Substitutions in an antibody Fv modelled against a GAF domain-containing protein

The target is a GAF domain-containing protein from a Verrucomicrobiota bacterium, and the sequence used may represent just one domain of it.

Target sequence: MQPVRANFLPHPELARRRPLLQDYLAELSRAITPANFLSISGAHVSQILQDMFQHVGADEGSIWLLDNPKTHLIVAYNSGPDAETIVGFKQPLTRGIVSMVAATEQPVVENQVFKNAEHSPNLDRITHKTTYAMMVVPFYILEHLHGVVSCVQLTSITSEDGRPVLVGNEPLGFERSDLDSFRKGIGVISQLIDFRLFKQALGWV

The binder is an antibody Fv with heavy (HC) and light (LC) variable domains, numbered sequentially along each chain. Residues without a chain label belong to the target.

Starting binder: VH: EVQLVESGGGLVKPGGSLRLSCAASGYTYSTGSMHWVRQAPGKGLEWIGYINREIELSHYNEKFKTRFTISVDKAKNSAYLQMNSLRAEDTAVYYCTRTGRDTAYFAYWGQGTLVTVSS VL: DIQMTQSPSSLSASVGDRVTITCRASEDIKGFLAWYQQKPGKVPKLLIYDADILQTGVPSRFSGTGSGTDYTLTISSLQPEDVATYFCQQRYSPSPTFGQGTKLEIK

Co-folded model of the target and the binder:
Amino acid sequence: MQPVRANFLPHPELARRRPLLQDYLAELSRAITPANFLSISGAHVSQILQDMFQHVGADEGSIWLLDNPKTHLIVAYNSGPDAETIVGFKQPLTRGIVSMVAATEQPVVENQVFKNAEHSPNLDRITHKTTYAMMVVPFYILEHLHGVVSCVQLTSITSEDGRPVLVGNEPLGFERSDLDSFRKGIGVISQLIDFRLFKQALGWV
Amino acid sequence: EVQLVESGGGLVKPGGSLRLSCAASGYTYSTGSMHWVRQAPGKGLEWIGYINREIELSHYNEKFKTRFTISVDKAKNSAYLQMNSLRAEDTAVYYCTRTGRDTAYFAYWGQGTLVTVSS
Amino acid sequence: DIQMTQSPSSLSASVGDRVTITCRASEDIKGFLAWYQQKPGKVPKLLIYDADILQTGVPSRFSGTGSGTDYTLTISSLQPEDVATYFCQQRYSPSPTFGQGTKLEIK
Repeated sequence: MQPVRANFLPHPELARRRPLLQDYLAELSRAITPANFLSISGAHVSQILQDMFQHVGADEGSIWLLDNPKTHLIVAYNSGPDAETIVGFKQPLTRGIVSMVAATEQPVVENQVFKNAEHSPNLDRITHKTTYAMMVVPFYILEHLHGVVSCVQLTSITSEDGRPVLVGNEPLGFERSDLDSFRKGIGVISQLIDFRLFKQALGWV
Repeated sequence: EVQLVESGGGLVKPGGSLRLSCAASGYTYSTGSMHWVRQAPGKGLEWIGYINREIELSHYNEKFKTRFTISVDKAKNSAYLQMNSLRAEDTAVYYCTRTGRDTAYFAYWGQGTLVTVSS
Repeated sequence: DIQMTQSPSSLSASVGDRVTITCRASEDIKGFLAWYQQKPGKVPKLLIYDADILQTGVPSRFSGTGSGTDYTLTISSLQPEDVATYFCQQRYSPSPTFGQGTKLEIK
């Protein structure tokens, strides 16, 4: 009995089925939603994300997924204490640093988020926190853009106009090497999800 | 491997229009934005704009946004640059280019197509 | 837009010389800078990205340094095949911009 594997099956009868497997993988990928993301990703992905955010010096991070019409980003995961409030938050692709990264597919480090004209303060207002620094990277599943991952350094000290009060204990910000580590860690998460989708398509679970 | 091929360049009179095409091969729609960059003879490089193929959202250098439009045809794996109201200073070699997935910089360049705008 | 100013605009050097080209940004670009080489009659080629990382296949005599607004491309021992125009490019903003170029010739 020979195992069935999608991309490394040289036998002619199995190669003939590759277009069907590719179609099924595409269907599985399109079925990923903010609501089902964590169950599809697996139990350990949340812990890997938390460890990575801590490693790069972030207070917390979020996974933002494109909706089906690709007009909004929706928070599918947040590592912080306000996750129940934040998950499901929906932002138009025309606003915010996270939306800009989705559109450009260019990773960003911003260490003065309050000065960045692209920043949308809507989530900060809901959580009563101020984002001081941010890293954002694009997020892919099976080679397709599915959204972005962000991580932040927060401060609670603000002036009446919502800007951080700079009193000498501000967050340190992110370095380019932190962005490098962040990108690589998110790449591992993408590969783990890809592998789980392959297992599902091949019937191994 | 990624290959990019531009076409559609040629001679056009001032005030005219021209549509350039960029055909991509060895590549999926899932990686990077498609950009247009031009180089006037003997001059430097000038970024025109991009389109994200997955979202179909574009962004332009302010200098060009009223006259130039970037679009994509996902079925043909092609991008287009529509240029209107052409002027003599638009004479240049026009490149399509793409970012590398690992670098986020212009790692892949086509060979370019020459546009000459003269009376 | 972020303006990128290269210096010098042209230079001549002898084979074996150490060559230095500089690029200054109008604001802090946080190390998000690339260097490109364009040989005569050819398309641009990525040499260095993120200020100091050498692209695969690029000879080790090329190096990049810098931070903030000031960046440098160095060729440690100039070779005849290094005759080209060199461009810097920032990608910190959504609207990337290039330096005006530095033309390098052999004496």

The site includes the helical stretch M100 to T104, the adjoining loop E105 to P107, and strand residues V108 and V109. Another helix presents R176, L179, D180 and R183, while K70, L93, Y140 and E143 complete the main surface. All structures and binding outcomes here are computational estimates, and none has been measured. Each design is compared with the parent, the best binder up to that point.

The first design, HC E54S, replaces a CDR-H2 glutamate that forms a salt bridge with K70. Predicted binding is weaker. The serine reaches K70 only through a backbone hydrogen bond, and HC I55 and LC D50 lose their packing against A102 and R176, respectively. A negative charge probably suits the neighbourhood of this lysine, and the glutamate stays.

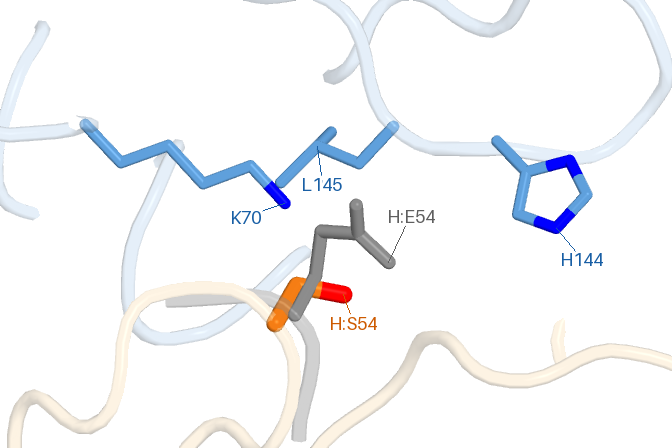
HC E54S is shown near K70, H144 and L145, with the old side chain in gray, the new one in orange and target residues in blue. Dashes in these pictures mark polar contacts in a single prediction; the discussion ignores those that don't recur across predictions.

HC R101F alters a CDR-H3 arginine that lies against Y140 and pairs with E143. Computed binding goes down. The phenylalanine rests on Q2 and makes neither original contact. Arginine is retained, and its advantage may be that it offers both a flat group for the tyrosine ring and a charge for the glutamate.

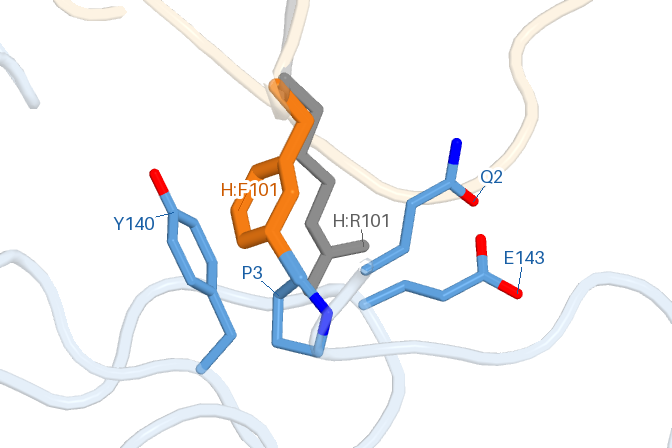
HC R101F is shown with Q2, P3, Y140 and E143.

HC S30A + LC R91E changes a CDR-H1 serine that grazes E143 and H144, and a CDR-L3 arginine that hydrogen bonds to the P107 backbone. The pair is predicted to destabilize the complex severely and is dropped. No reliable binding arrangement emerges. Glutamate cannot donate a side-chain hydrogen bond to a backbone carbonyl, which could matter, but the two substitutions cannot be separated here.

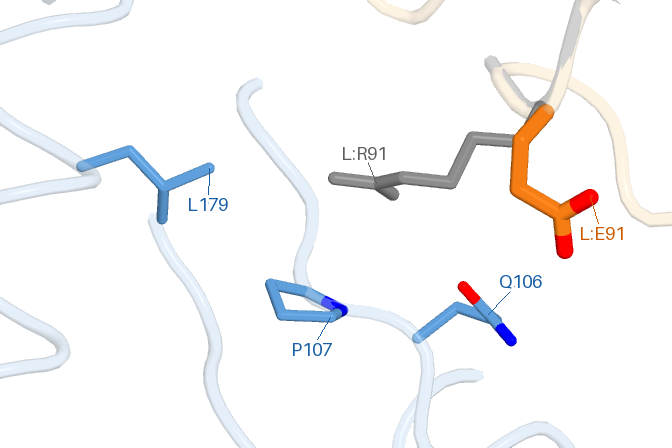
LC R91E is superimposed on the parent's pose beside Q106, P107 and L179.

HC A104L enlarges a CDR-H3 alanine that makes only light contact with Q106 and P107. Predicted binding is greatly reduced, and the Fv cannot be placed with confidence. The alanine, which is kept, may occupy a space too tight for leucine.

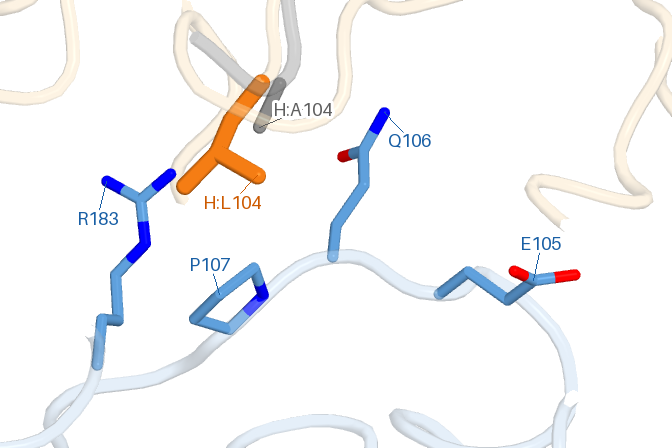
HC A104L is shown with E105, Q106, P107 and R183.

HC S30V replaces the serine at the edge of E143 and H144 with a branched, nonpolar residue. Predicted binding is much stronger, and this design becomes the parent. The valine has no persistent target contact, so its own interactions do not explain the gain. Elsewhere, HC T31 now packs against E105 and HC L57 against A103, while HC N52 loses a hydrogen bond to the A102 backbone. An indirect effect on the shape or seating of CDR-H1 is plausible.

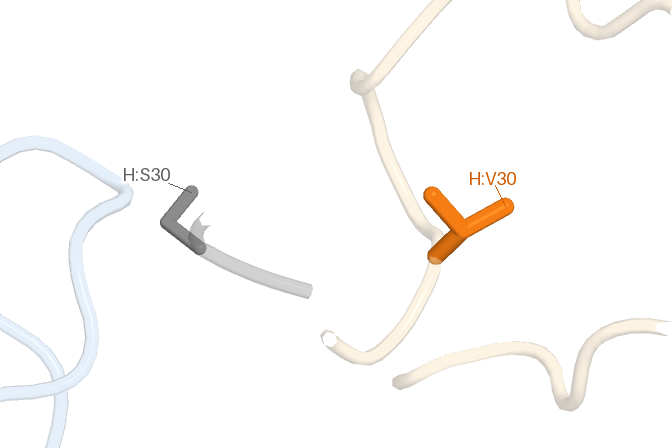
HC S30V is shown with the earlier binder superimposed on the new pose and no target residue near enough to draw.

On this parent, LC R91H exchanges the arginine bonded to the P107 backbone for a shorter, ring-shaped side chain. The substitution is predicted to be harmful and is not kept. Histidine only brushes Q106, and both the HC T31 contact with E105 and a hydrogen bond from HC R101 to the E143 backbone disappear. New interactions, including a salt bridge between HC D102 and R183, do not compensate. Arginine's reach to the loop backbone appears to matter.

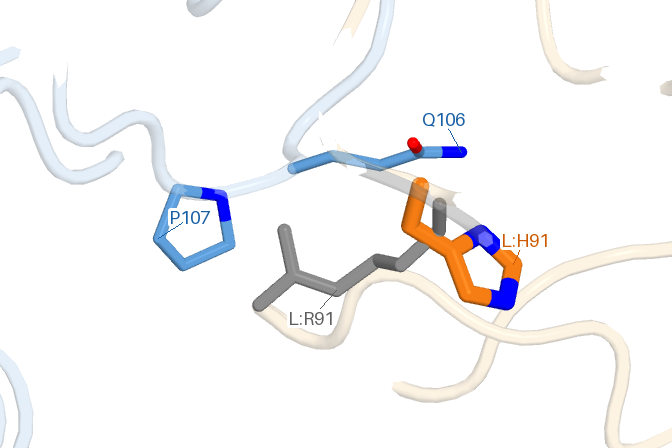
LC R91H is shown with Q106 and P107.

HC A104N puts a polar amide in place of the alanine beside Q106 and P107. Computed binding falls sharply, so alanine remains. The asparagine packs against P107, but HC T31 leaves E105. Because both a polar and a nonpolar enlargement fare badly, size is the likelier constraint.

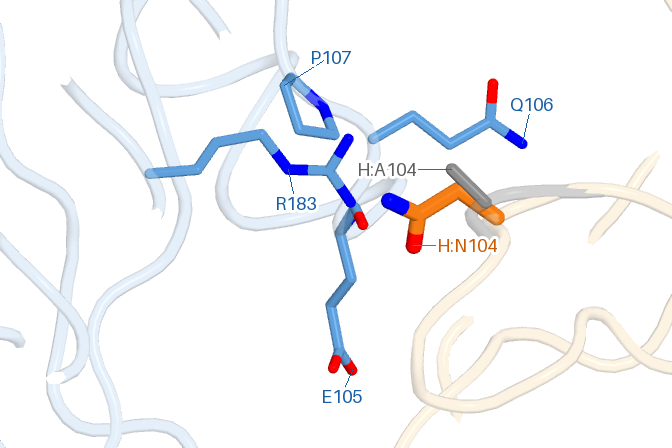
HC A104N is shown with E105, Q106, P107 and R183.

HC T28I changes a CDR-H1 threonine in marginal contact with R5. Predicted binding is essentially unchanged, and the parent stands. The isoleucine is equally peripheral, skimming E143, so its extra nonpolar surface probably has little to bury against.

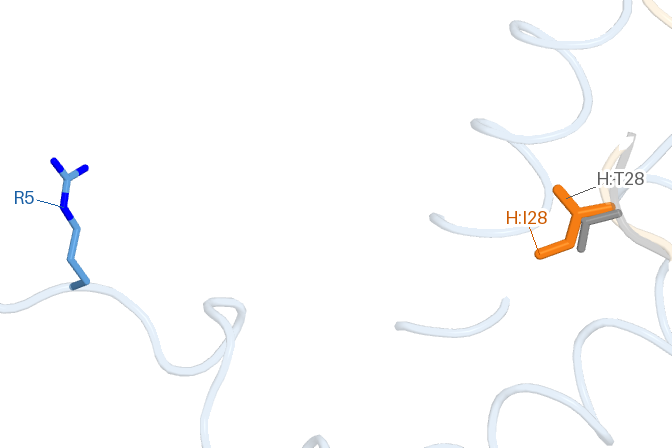
HC T28I is shown with R5.

HC D102E lengthens a CDR-H3 aspartate whose backbone hydrogen bonds to R183. The substitution is predicted to be harmless, but offers no clear gain and is not adopted. The glutamate bonds to the M1 backbone instead, which suggests an even trade of polar contacts.

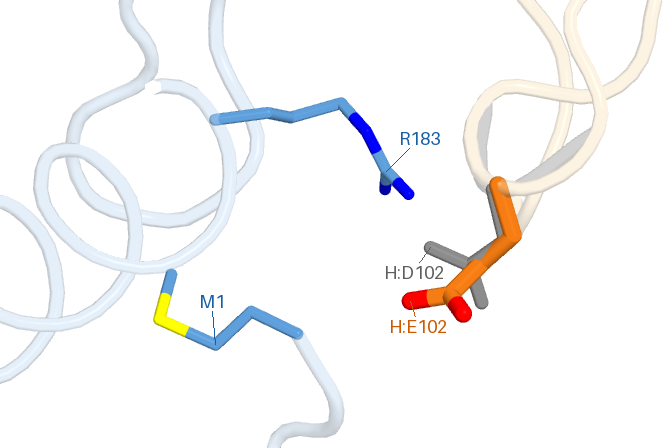
HC D102E is shown with M1 and R183.

HC R101K conserves the charge of the arginine that packs against Y140 and engages both the side chain and backbone of E143. It is predicted to destabilize the complex. Lysine makes only glancing contacts with Q2, E143 and R183, and HC I55 loses L66. Positive charge alone thus seems insufficient, and the arginine stays, with its planar group and several hydrogen-bond donors.

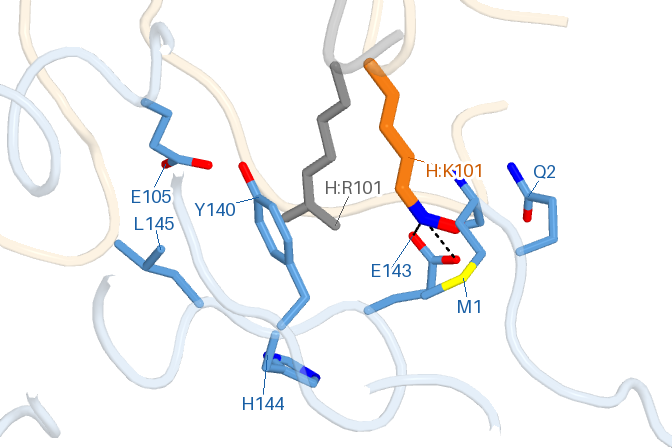
HC R101K is shown with M1, Q2, E105, Y140, E143, H144 and L145.

HC L57F + HC R101S replaces that same arginine along with a CDR-H2 leucine resting on L93 and A103. Predicted binding is far weaker, with no dependable model of the complex, and both substitutions are discarded. Losing the arginine is a plausible cause given its other replacements, although the bulkier phenylalanine may also contribute.

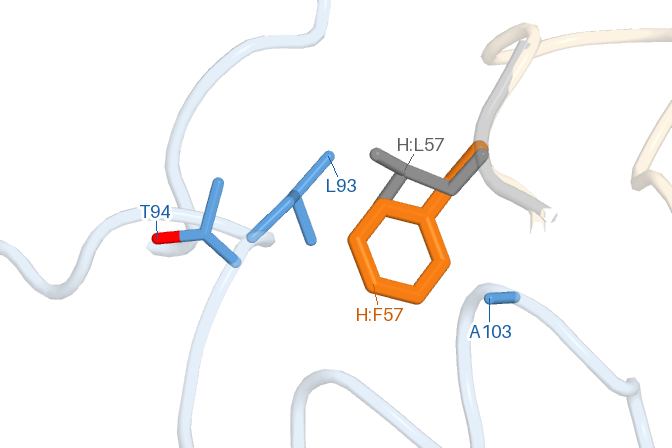
HC L57F is shown with L93, T94 and A103.

HC T99R introduces a long, charged side chain at a CDR-H3 threonine that lightly contacts Q106. Computed binding goes down by a large margin, and threonine is retained. The arginine nevertheless packs and hydrogen bonds with Q106, and LC R91 also gains contacts there, while HC T31 loses E105. These contacts do not account for so large a drop, but crowding or partial burial of the charge might.

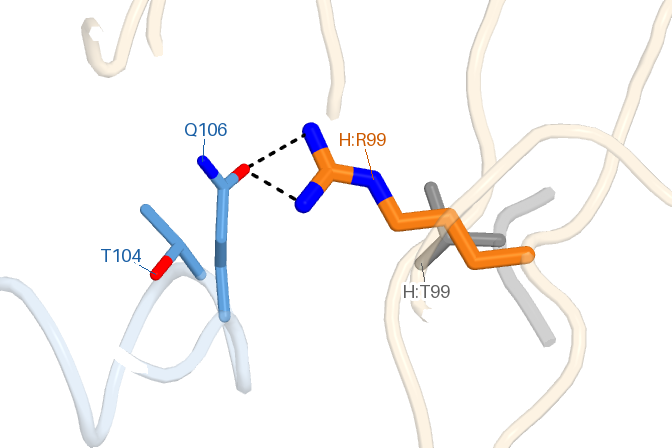
HC T99R is shown with T104 and Q106.

HC T31I + HC L57S changes the threonine against E105 and the leucine against L93 and A103. The combination is predicted to be very harmful and is set aside. The Fv shifts, with the isoleucine lying on Y140 and E143 and the serine scarcely reaching A103. HC I55 loses K70 and A103, and HC S33 loses its hydrogen bond to the T104 backbone. Either substitution could have unseated the heavy chain.

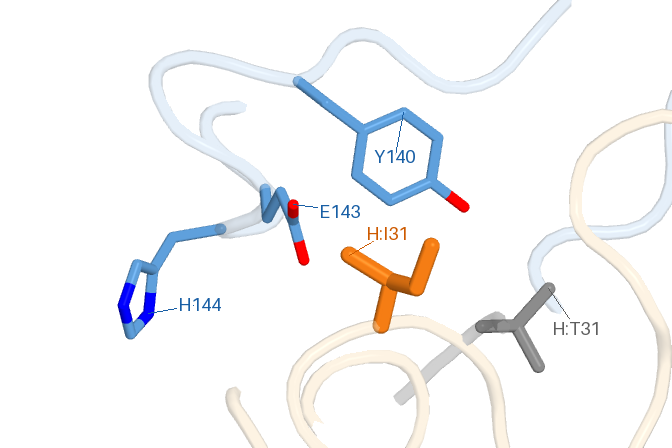
HC T31I is shown with Y140, E143 and H144, with the parent superimposed on the new pose.

LC G31R + LC D50L changes a CDR-L1 glycine at the fringe of R176 and a CDR-L2 aspartate that packs against R176 and bonds to it through its backbone. The aspartate also sits near the like-charged D180. Predicted binding is drastically reduced, no convincing pose is found, and the parent is kept. Adding a positive charge and removing a negative one beside R176 may outweigh any relief near D180, though neither substitution is tested alone.

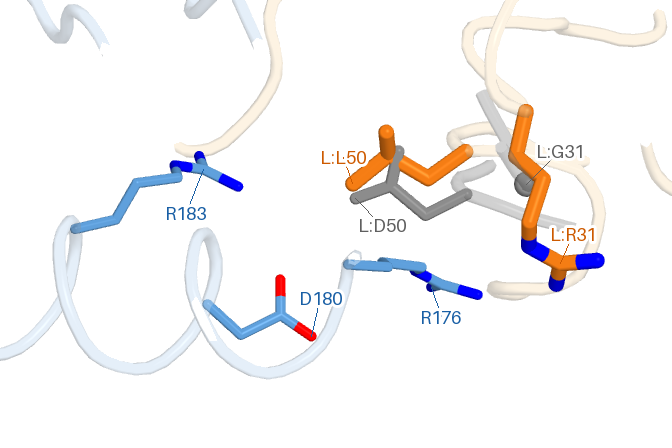
LC G31R + LC D50L is shown with R176, D180 and R183.

HC E54D + LC K30L shortens the glutamate paired with K70 and replaces a CDR-L1 lysine loosely touching N111 and R176. Computed binding stays about level, so the pair is not carried forward. The leucine packs against V109, but the aspartate hardly reaches K70, and the salt bridge from HC R101 to E143 is among the contacts lost. Gains and losses may cancel, or both substitutions may matter little.

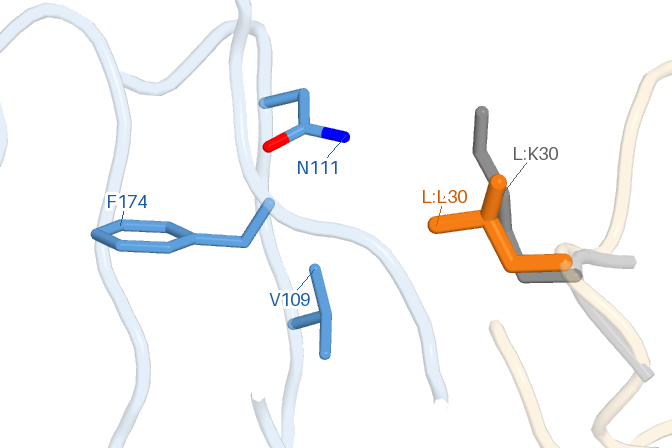
LC K30L is shown with V109, N111 and F174.

LC K30L + LC P94F replaces the same lysine near N111 and R176, together with a CDR-L3 proline that rests on M100. Predicted binding is improved, and the design becomes the parent. The leucine again meets V109, and the phenylalanine covers M100, V101 and V108. HC H59 gains M100, and HC A104 and LC R91 engage Q106, although HC S33 loses its bond to T104. Broader burial of nonpolar surface is the likely reason, but the credit belongs to the pair because neither substitution is isolated.

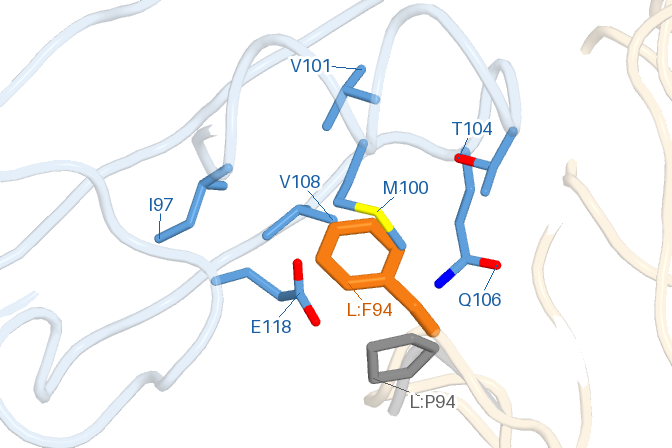
LC P94F is shown with I97, M100, V101, T104, Q106, V108 and E118.

The best design overall is therefore HC S30V + LC K30L + LC P94F. Its interface is modelled with confidence, and its predicted binding is much stronger than that of the starting Fv.

Final binder: VH: EVQLVESGGGLVKPGGSLRLSCAASGYTYVTGSMHWVRQAPGKGLEWIGYINREIELSHYNEKFKTRFTISVDKAKNSAYLQMNSLRAEDTAVYYCTRTGRDTAYFAYWGQGTLVTVSS VL: DIQMTQSPSSLSASVGDRVTITCRASEDILGFLAWYQQKPGKVPKLLIYDADILQTGVPSRFSGTGSGTDYTLTISSLQPEDVATYFCQQRYSFSPTFGQGTKLEIK

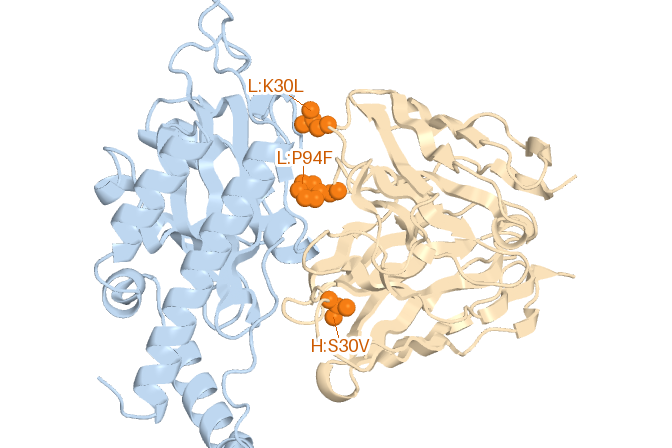
The final complex shows the target in pale blue, the binder in pale orange and the side chains that differ from the start as orange spheres.

For this target, the predictions favor nonpolar coverage of M100, V101, V108 and V109, supplied jointly by phenylalanine at LC 94 and leucine at LC 30, and valine at HC 30 despite its lack of direct contact. They favor arginine at HC 101 for Y140 and E143, arginine at LC 91 for Q106 and P107, and an acidic residue at HC 54 near K70. The best model also keeps HC T31 and HC N52 on E105, aliphatic HC I55 and HC L57 on L93 and A103, and LC D50 and LC D52 beside R176, although these are not tested individually. The changes to avoid, on these predictions, are replacing either arginine, enlarging HC A104 or HC T99 next to Q106, and probably making the light chain more positive near R176.